Side-chain changes in a nanobody against a tail terminator

The target is a tail terminator protein, or possibly one domain of it, with this sequence: MMTIEDIKDMLYKKATAVFPGMPTYKDKHPTYKKKHVPERIVVNVLGMTNTPWSKGYANVNIFVPYDPNVNYPAPNSARLNEIQKIAEKAFFKGYFEYEGHKGTYTIDELSTEEDPETDSYFVNVRLFFKVANFKLR

Its site is largely helical, mixing charged side chains with small hydrophobic patches, and is bordered by loops and a strand. The binder is a nanobody that starts as: EVQLVESGGGLVQAGGSLRLSCAASGFTVSSYDMGWYRQAPGKQRVVVASILFNGLKPYANSVKGRFTISRDNAKNTVYLQMNSLKPEDTAVYYCARIRERSRGDKDSWGQGTQVTVSS

Computed backbone of the complex, before any changes:
């Protein structure tokens, strides 16, 4: 049976493949000094049920610092748009396998949200995942 | 048994080109997300290029426009064409199946192939 940490690790590895070179973290990113907030990814799992299918929701959040060309907290809209297009295509539907157990995920919702504490906006890729708790034939 | 064998590395001057090959056995490369990783001395192994099973080919910003990932399904092989090489590209390069699972995992890393770019 896959655990919450197994789901996080799977999504972590996928996110690093979709956005190579972008720092990726499970649950929380480091604290940053004001001058240099980088693009980065945070993945988390919101919870999981223990039925014949393990089911739940997860987030892949891709952060983009504010637009550097203006002197107020504005989204870098061109970069956010580029990221959303990549993420839609990459996470549209996934299949995974762990020790003979098979699972899927799909995009449940996409949104763009502000994180003012880090002078960033992020693309939220909300995934619904489902994993068989038994071997599928 | 899953095996991945990297080749094609070498010593090259800045501005030069190399083509890396990753011969796979024990699985079909087109059914998985595949990636080229690199590890510079004292650094973590990082993905620089990926080819997803749906055909999407993401690149790290540091290599975008210079590196091209591709695959040949008939030969079960993944390639990395590296152009306009820079000294900061110096690393051991590994290919891997990007696994959608977490622990105990034996992403069977081969020995990799050394790329050294001199100024």
């Amino acid at each position: 049976m896959m655990t919450i940490e197994d789901i996080k690790d799977m999504l972590y590895k996928k996110a690093t493949a979709v956005f190579p070179g972008m720092p990726t973290y499970k649950d929380k990113h480091p604290t940053y000094k004001k001058k240099h907030v980088p693009e980065r990814i945070v993945v988390n799992v919101l919870g999981m049920t223990n039925t014949p299918w393990s089911k739940g929701y997860a987030n892949v959040n891709i952060f983009v610092p504010y637009d550097p060309n203006v002197n107020y907290p504005a989204p870098n809209s061109a970069r956010l748009n580029e990221i959303q297009k990549i993420a839609e295509k990459a996470f549209f539907k996934g299949y995974f396998e762990y020790e003979g157990h098979k699972g899927t995920y799909t995009i449940d919702e996409l949104s763009t949200e502000e994180d003012p504490e880090t002078d960033s906006y992020f693309v939220n890729v909300r995934l619904f995942f489902k994993v068989a708790n038994f071997k599928l034939r | 048994e899953v095996q991945l064998v990297e080749s094609g590395g070498g010593l090259v001057q800045a501005g030069g080109s190399l083509r890396l090959s990753c011969a796979a056995s024990g699985f079909t490369v087109s059914s998985y997300d595949m990636g080229w990783y690199r590890q510079a001395p004292g650094k973590q192994r990082v993905v620089v290029a990926s080819i997803l099973f749906n055909g999407l080919k993401p690149y790290a910003n540091s290599v975008k426009g210079r590196f091209t990932i591709s695959r040949d399904n008939a030969k079960n092989t993944v390639y990395l064409q590296m152009n306009s090489l820079k000294p900061e590209d110096t690393a051991v390069y590994y290919c891997a199946r990007i696994r959608e699972r977490s622990r105990g995992d034996k992403d069977s890393w081969g020995q990799g192939t050394q790329v050294t770019v001199s100024s």

Residues are numbered sequentially along each chain, not by an antibody scheme. All structures and outcomes here are computed predictions, and none comes from an assay.

Round 1 makes E100->L + S102->G in the binder's CDR3, where E100 grazes target Y95 and F96 and S102 grazes target Y98. Predicted stability is essentially unchanged, so the start remains the running best. L100 lies against target M10, K13 and F96, while G102 has no lasting contact. The added packing apparently brings no net benefit.

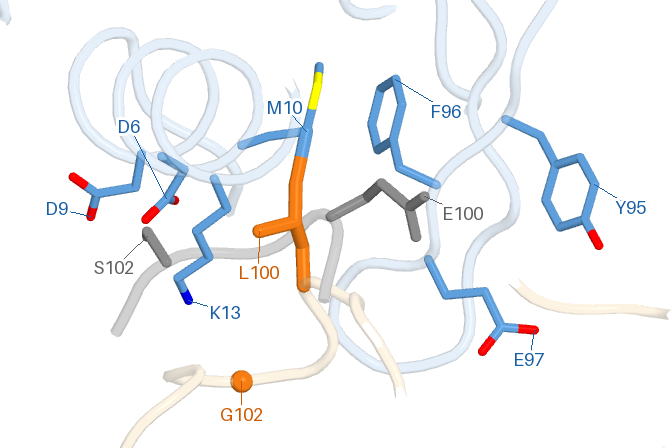
E100->L + S102->G is shown near target M10, K13 and F96, with old side chains gray, new ones orange and target residues blue. The close-ups each come from a single predicted structure, whose polar contacts are dashed; the text goes by what most predictions agree on, which may be fewer bonds.

Round 2 tries R101->G, removing a CDR3 side chain that rests on target Y98. The prediction holds level, and the edit is not kept. G101 only brushes that tyrosine, suggesting that the arginine's packing is worth little here.

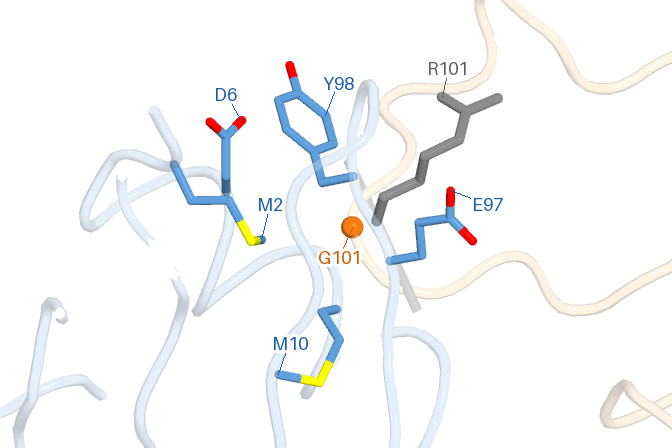
R101->G is shown beside target E97 and Y98.

Round 3 combines D33->I + L56->G. In CDR1, D33 forms a salt bridge with target K14, and in CDR2, L56 covers target K89 and A90. The result is a large predicted loss, and both edits are dropped. The variant cannot be placed reliably on the target. Removing either a charge pair or a hydrophobic contact could be costly, and their shares cannot be separated.

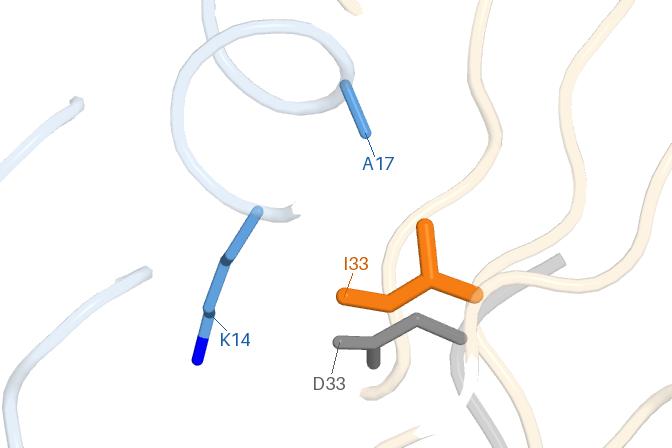
D33->I is shown with target K14 and A17.

Round 4 makes E100->F + S102->G, again replacing CDR3 residues that only skim target Y95, F96 and Y98. The pair is predicted to stabilize the complex and gives a new running best. F100 sits against target M2, D6, D9, M10 and Y98, while G102 stays marginal. Only position 100 differs from round 1, so phenylalanine outperforms leucine here, probably because its broad ring suits the methionine and tyrosine surface.

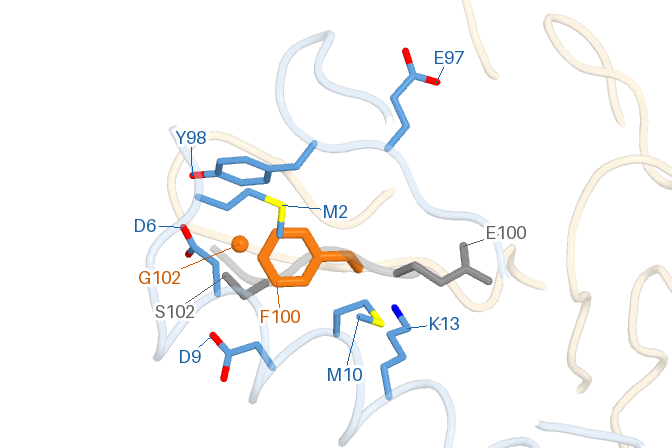
E100->F + S102->G is shown with target M2, D6, D9, M10 and Y98.

Round 5 applies L52->F to a CDR2 residue that leans on target A90. There is no clear predicted gain or loss, and leucine stays. F52 meets target K14, A17 and V18, and binder N54 gains packing against target K89. However, binder D33 loses its salt bridge, and binder S50 and F53 lose their packing against target A17 and Y95, respectively. The ring seems to trade one set of contacts for another.

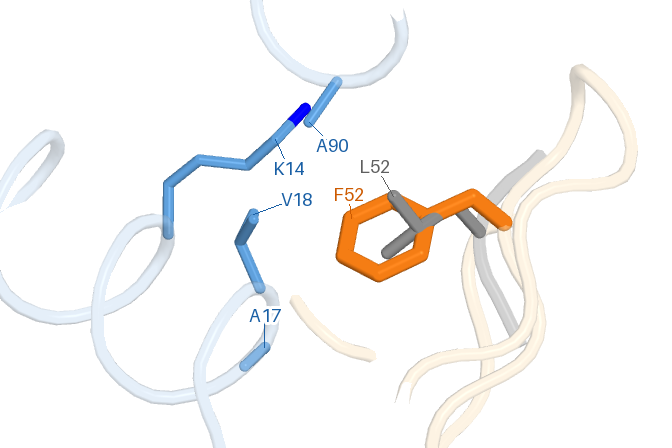
L52->F is shown among target K14, A17, V18 and A90.

Round 6 makes R101->G in the CDR3 that now carries F100 and G102, where the arginine has no persistent target contact. A large predicted gain follows, and the edit is carried forward. The backbone of G101 hydrogen-bonds to that of target E99, while F100 leaves target M2. Glycine's flexibility plausibly lets the two backbones meet. The same edit is neutral in round 2, so its value depends on its neighbours.

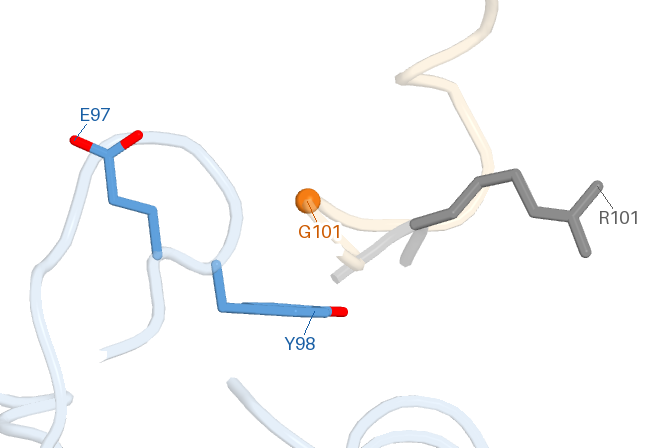
R101->G is shown near target E97 and Y98, with the old binder laid onto the new pose.

Round 7 pairs P58->V + F100->E. In CDR2, P58 contacts target V18 and P20, while F100 lies against target D6, D9, M10 and Y98. The pair is predicted to destabilize the complex greatly and is discarded. No dependable pose emerges. A glutamate may be repelled by the two target aspartates, though the proline's replacement could also contribute.

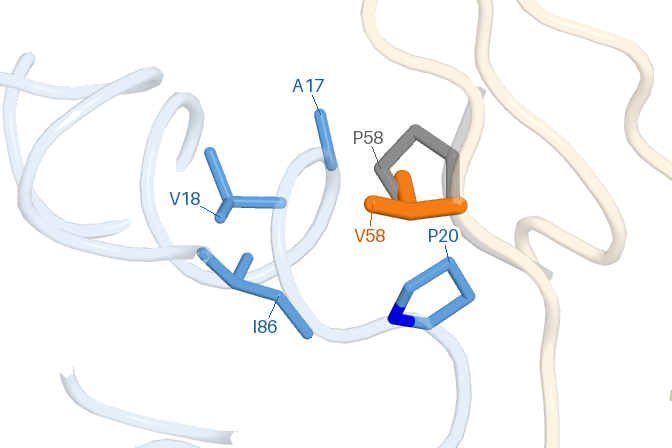
P58->V is shown beside target V18 and P20.

Round 8 tests F100->L + G101->S, changing both that ring and the glycine bonded to target E99. The predicted loss is large, and the running best stands. L100 retains target M10 and Y98 but not the aspartates, and S101 hydrogen-bonds to target K13 instead of E99. Reduced packing, a redirected loop or both may be responsible.

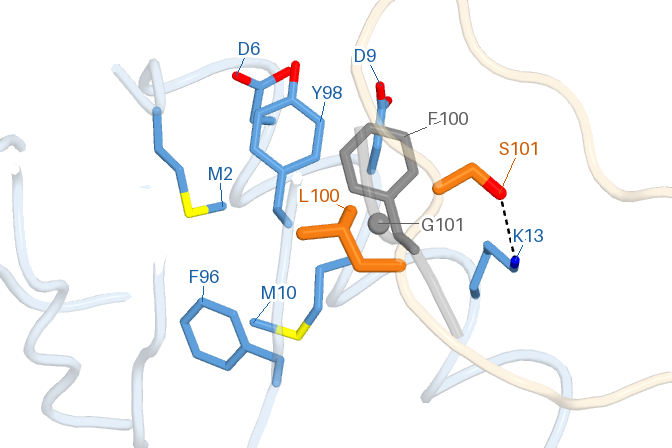
F100->L + G101->S is shown with target M10, K13 and Y98.

Round 9 makes F53->N + P58->L in CDR2, where F53 grazes target K93 and P58 rests on target V18 and P20. This brings a predicted gain, and both edits join the running best. N53 has no stable contact, and L58 keeps the proline's partners. Elsewhere, binder L52 reaches target A17, binder R103 hydrogen-bonds to the backbone of target E5, and binder K64 approaches the similarly charged target R79. Leucine may fill the hydrophobic patch better, but neither edit is tested alone.

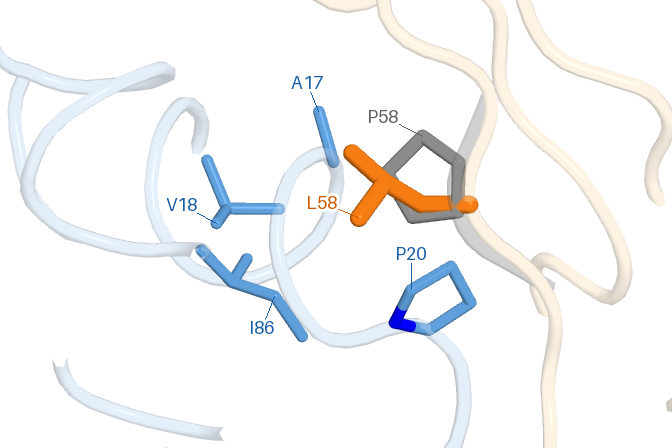
P58->L is shown with target A17, V18, P20 and I86.

Round 10 introduces L58->V + F100->L, shrinking the leucine on target V18 and P20 and the ring on target D6, D9, M10 and Y98. Predicted stability falls sharply, and neither edit is kept. V58 holds the same partners, but L100 shifts to target M10, K13 and K14. Binder L52 and R103 lose their new contacts, suggesting that the smaller side chains alter how the nanobody sits.

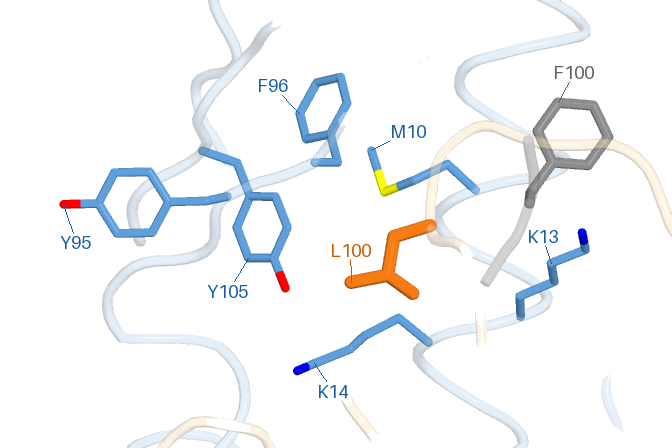
F100->L is shown near target M10, K13 and K14, with the old binder superimposed on the new pose.

Round 11 combines L56->D + R99->I. Binder L56 covers target K89 and A90, while R99, in CDR3, brushes target K13. The edits are predicted to destabilize the complex strongly and are set aside. D56 forms a salt bridge with target K89 but leaves A90, and I99 meets target K13 and K14. Among other shifts, binder N54 loses its hydrogen bond to the backbone of target K89. An exposed charge pair may be a poor substitute for hydrophobic cover, although the CDR3 edit could share the cost.

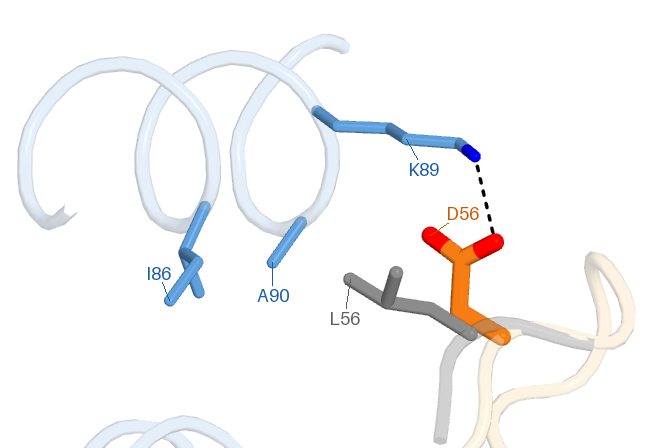
L56->D is shown beside target I86, K89 and A90.

Round 12 tries R99->Y + F100->H, replacing the arginine near target K13 and the ring on the patch around target M10. The predicted effect is about neutral, leaving the running best in place. Binder Y99 now contacts target M10, F96 and Y98, H100 makes a backbone hydrogen bond with target K13, and binder Y32 bonds to target E97. Binder L52 and R103 lose their contacts with target A17 and E5. The new tyrosine appears to take over the phenylalanine's role.

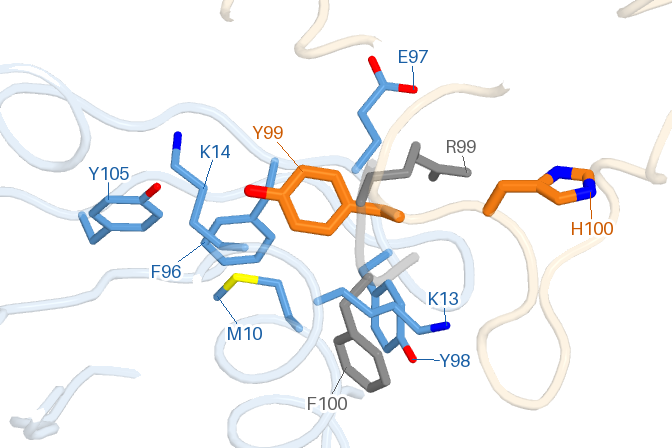
R99->Y + F100->H is shown with target M10, K13, F96 and Y98, the old binder overlaid on the new pose.

Round 13 makes S50->Y + I98->W. Both binder residues, in CDR2 and CDR3 respectively, touch target A17, and S50 also hydrogen-bonds to its backbone. A large predicted loss rules the pair out. The variant's placement is too uncertain to assign contacts, but two bulky rings probably cannot fit where the nanobody closely approaches the helix.

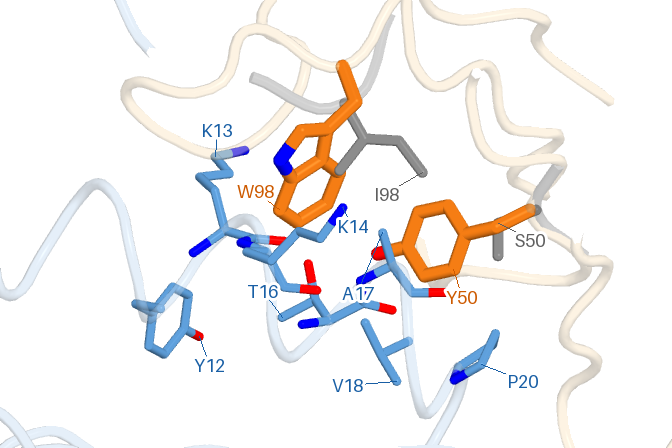
S50->Y + I98->W is shown around target K13, K14 and A17, with the variant laid onto the earlier design's pose.

Round 14 tests F100->L + D105->T in CDR3, where F100 occupies its patch around target M10 and D105 has no regular partner. Predicted stability is about the same, and the edits are not adopted. L100 contacts target K13, K14 and F96 and pairs its backbone with that of target E97. Binder T105 and R99 make backbone hydrogen bonds with target K13, and R99 forms a salt bridge with target E97. These bonds may offset the missing ring and the packing lost around target A17.

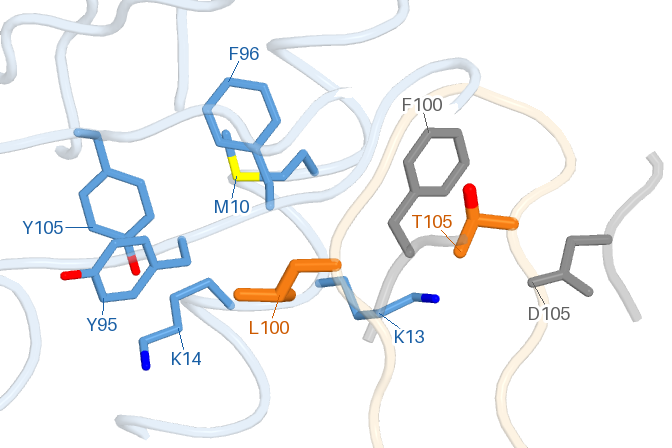
F100->L + D105->T is shown near target K13, K14 and F96, with the old binder placed on the new pose.

Round 15 pairs S31->K + F100->L. In CDR1, S31 makes no sustained contact, while F100 lies against target D6, D9, M10 and Y98. The outcome is a large predicted loss, and the variant is dropped. K31 finds no partner, L100 touches only target K14, and binder L52 and R103 release target A17 and E5. Losing the ring without compensating bonds is a likely cause, though an effect of the lysine cannot be excluded.

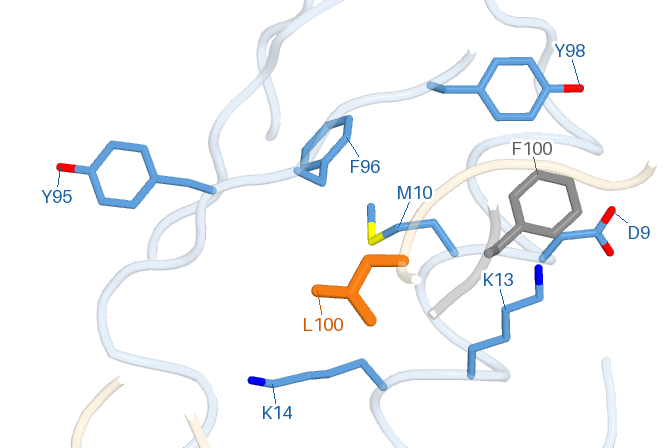
F100->L is shown with target M10, K13, K14 and Y98.

The best design overall is that of round 9. It carries F53->N + P58->L + E100->F + R101->G + S102->G and represents a large predicted gain over the start, with a confidently modelled interface. Its sequence is: EVQLVESGGGLVQAGGSLRLSCAASGFTVSSYDMGWYRQAPGKQRVVVASILNNGLKLYANSVKGRFTISRDNAKNTVYLQMNSLKPEDTAVYYCARIRFGGRGDKDSWGQGTQVTVSS

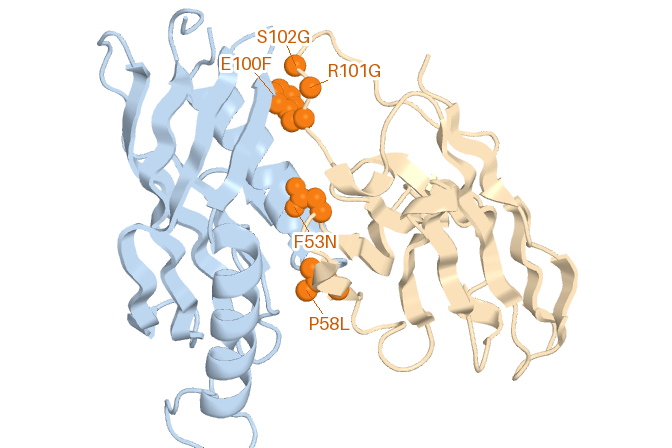
The whole final complex is shown with the target pale blue, the binder pale orange and the side chains that differ from the start as orange spheres.

Against this target, the predictions favor an aromatic ring in CDR3 lying on target M10 and Y98. Binder F100 supplies it, and a tyrosine at 99 appears able to stand in. With F100 and G102 present, glycine is preferred at 101. In the best design, binder R103 adds salt bridges to target D6 and D9, and binder D33 pairs with target K14.

In CDR2, the predictions favor medium-sized hydrophobic side chains: L52 on target A17 and A90, L56 on target K89 and A90, and L58 on target V18 and P20, with framework V47 and A60 also against that proline. Small polar residues at binder positions 50 and 54 bond to the target backbone.

The predictions argue against crowding target A17 with rings at both binder 50 and 98, and against removing the CDR3 ring without replacement contacts. Variants with glycine or aspartate at binder 56, valine at 58 or isoleucine at 33 also fare poorly, although each of these warnings rests on edits made in pairs.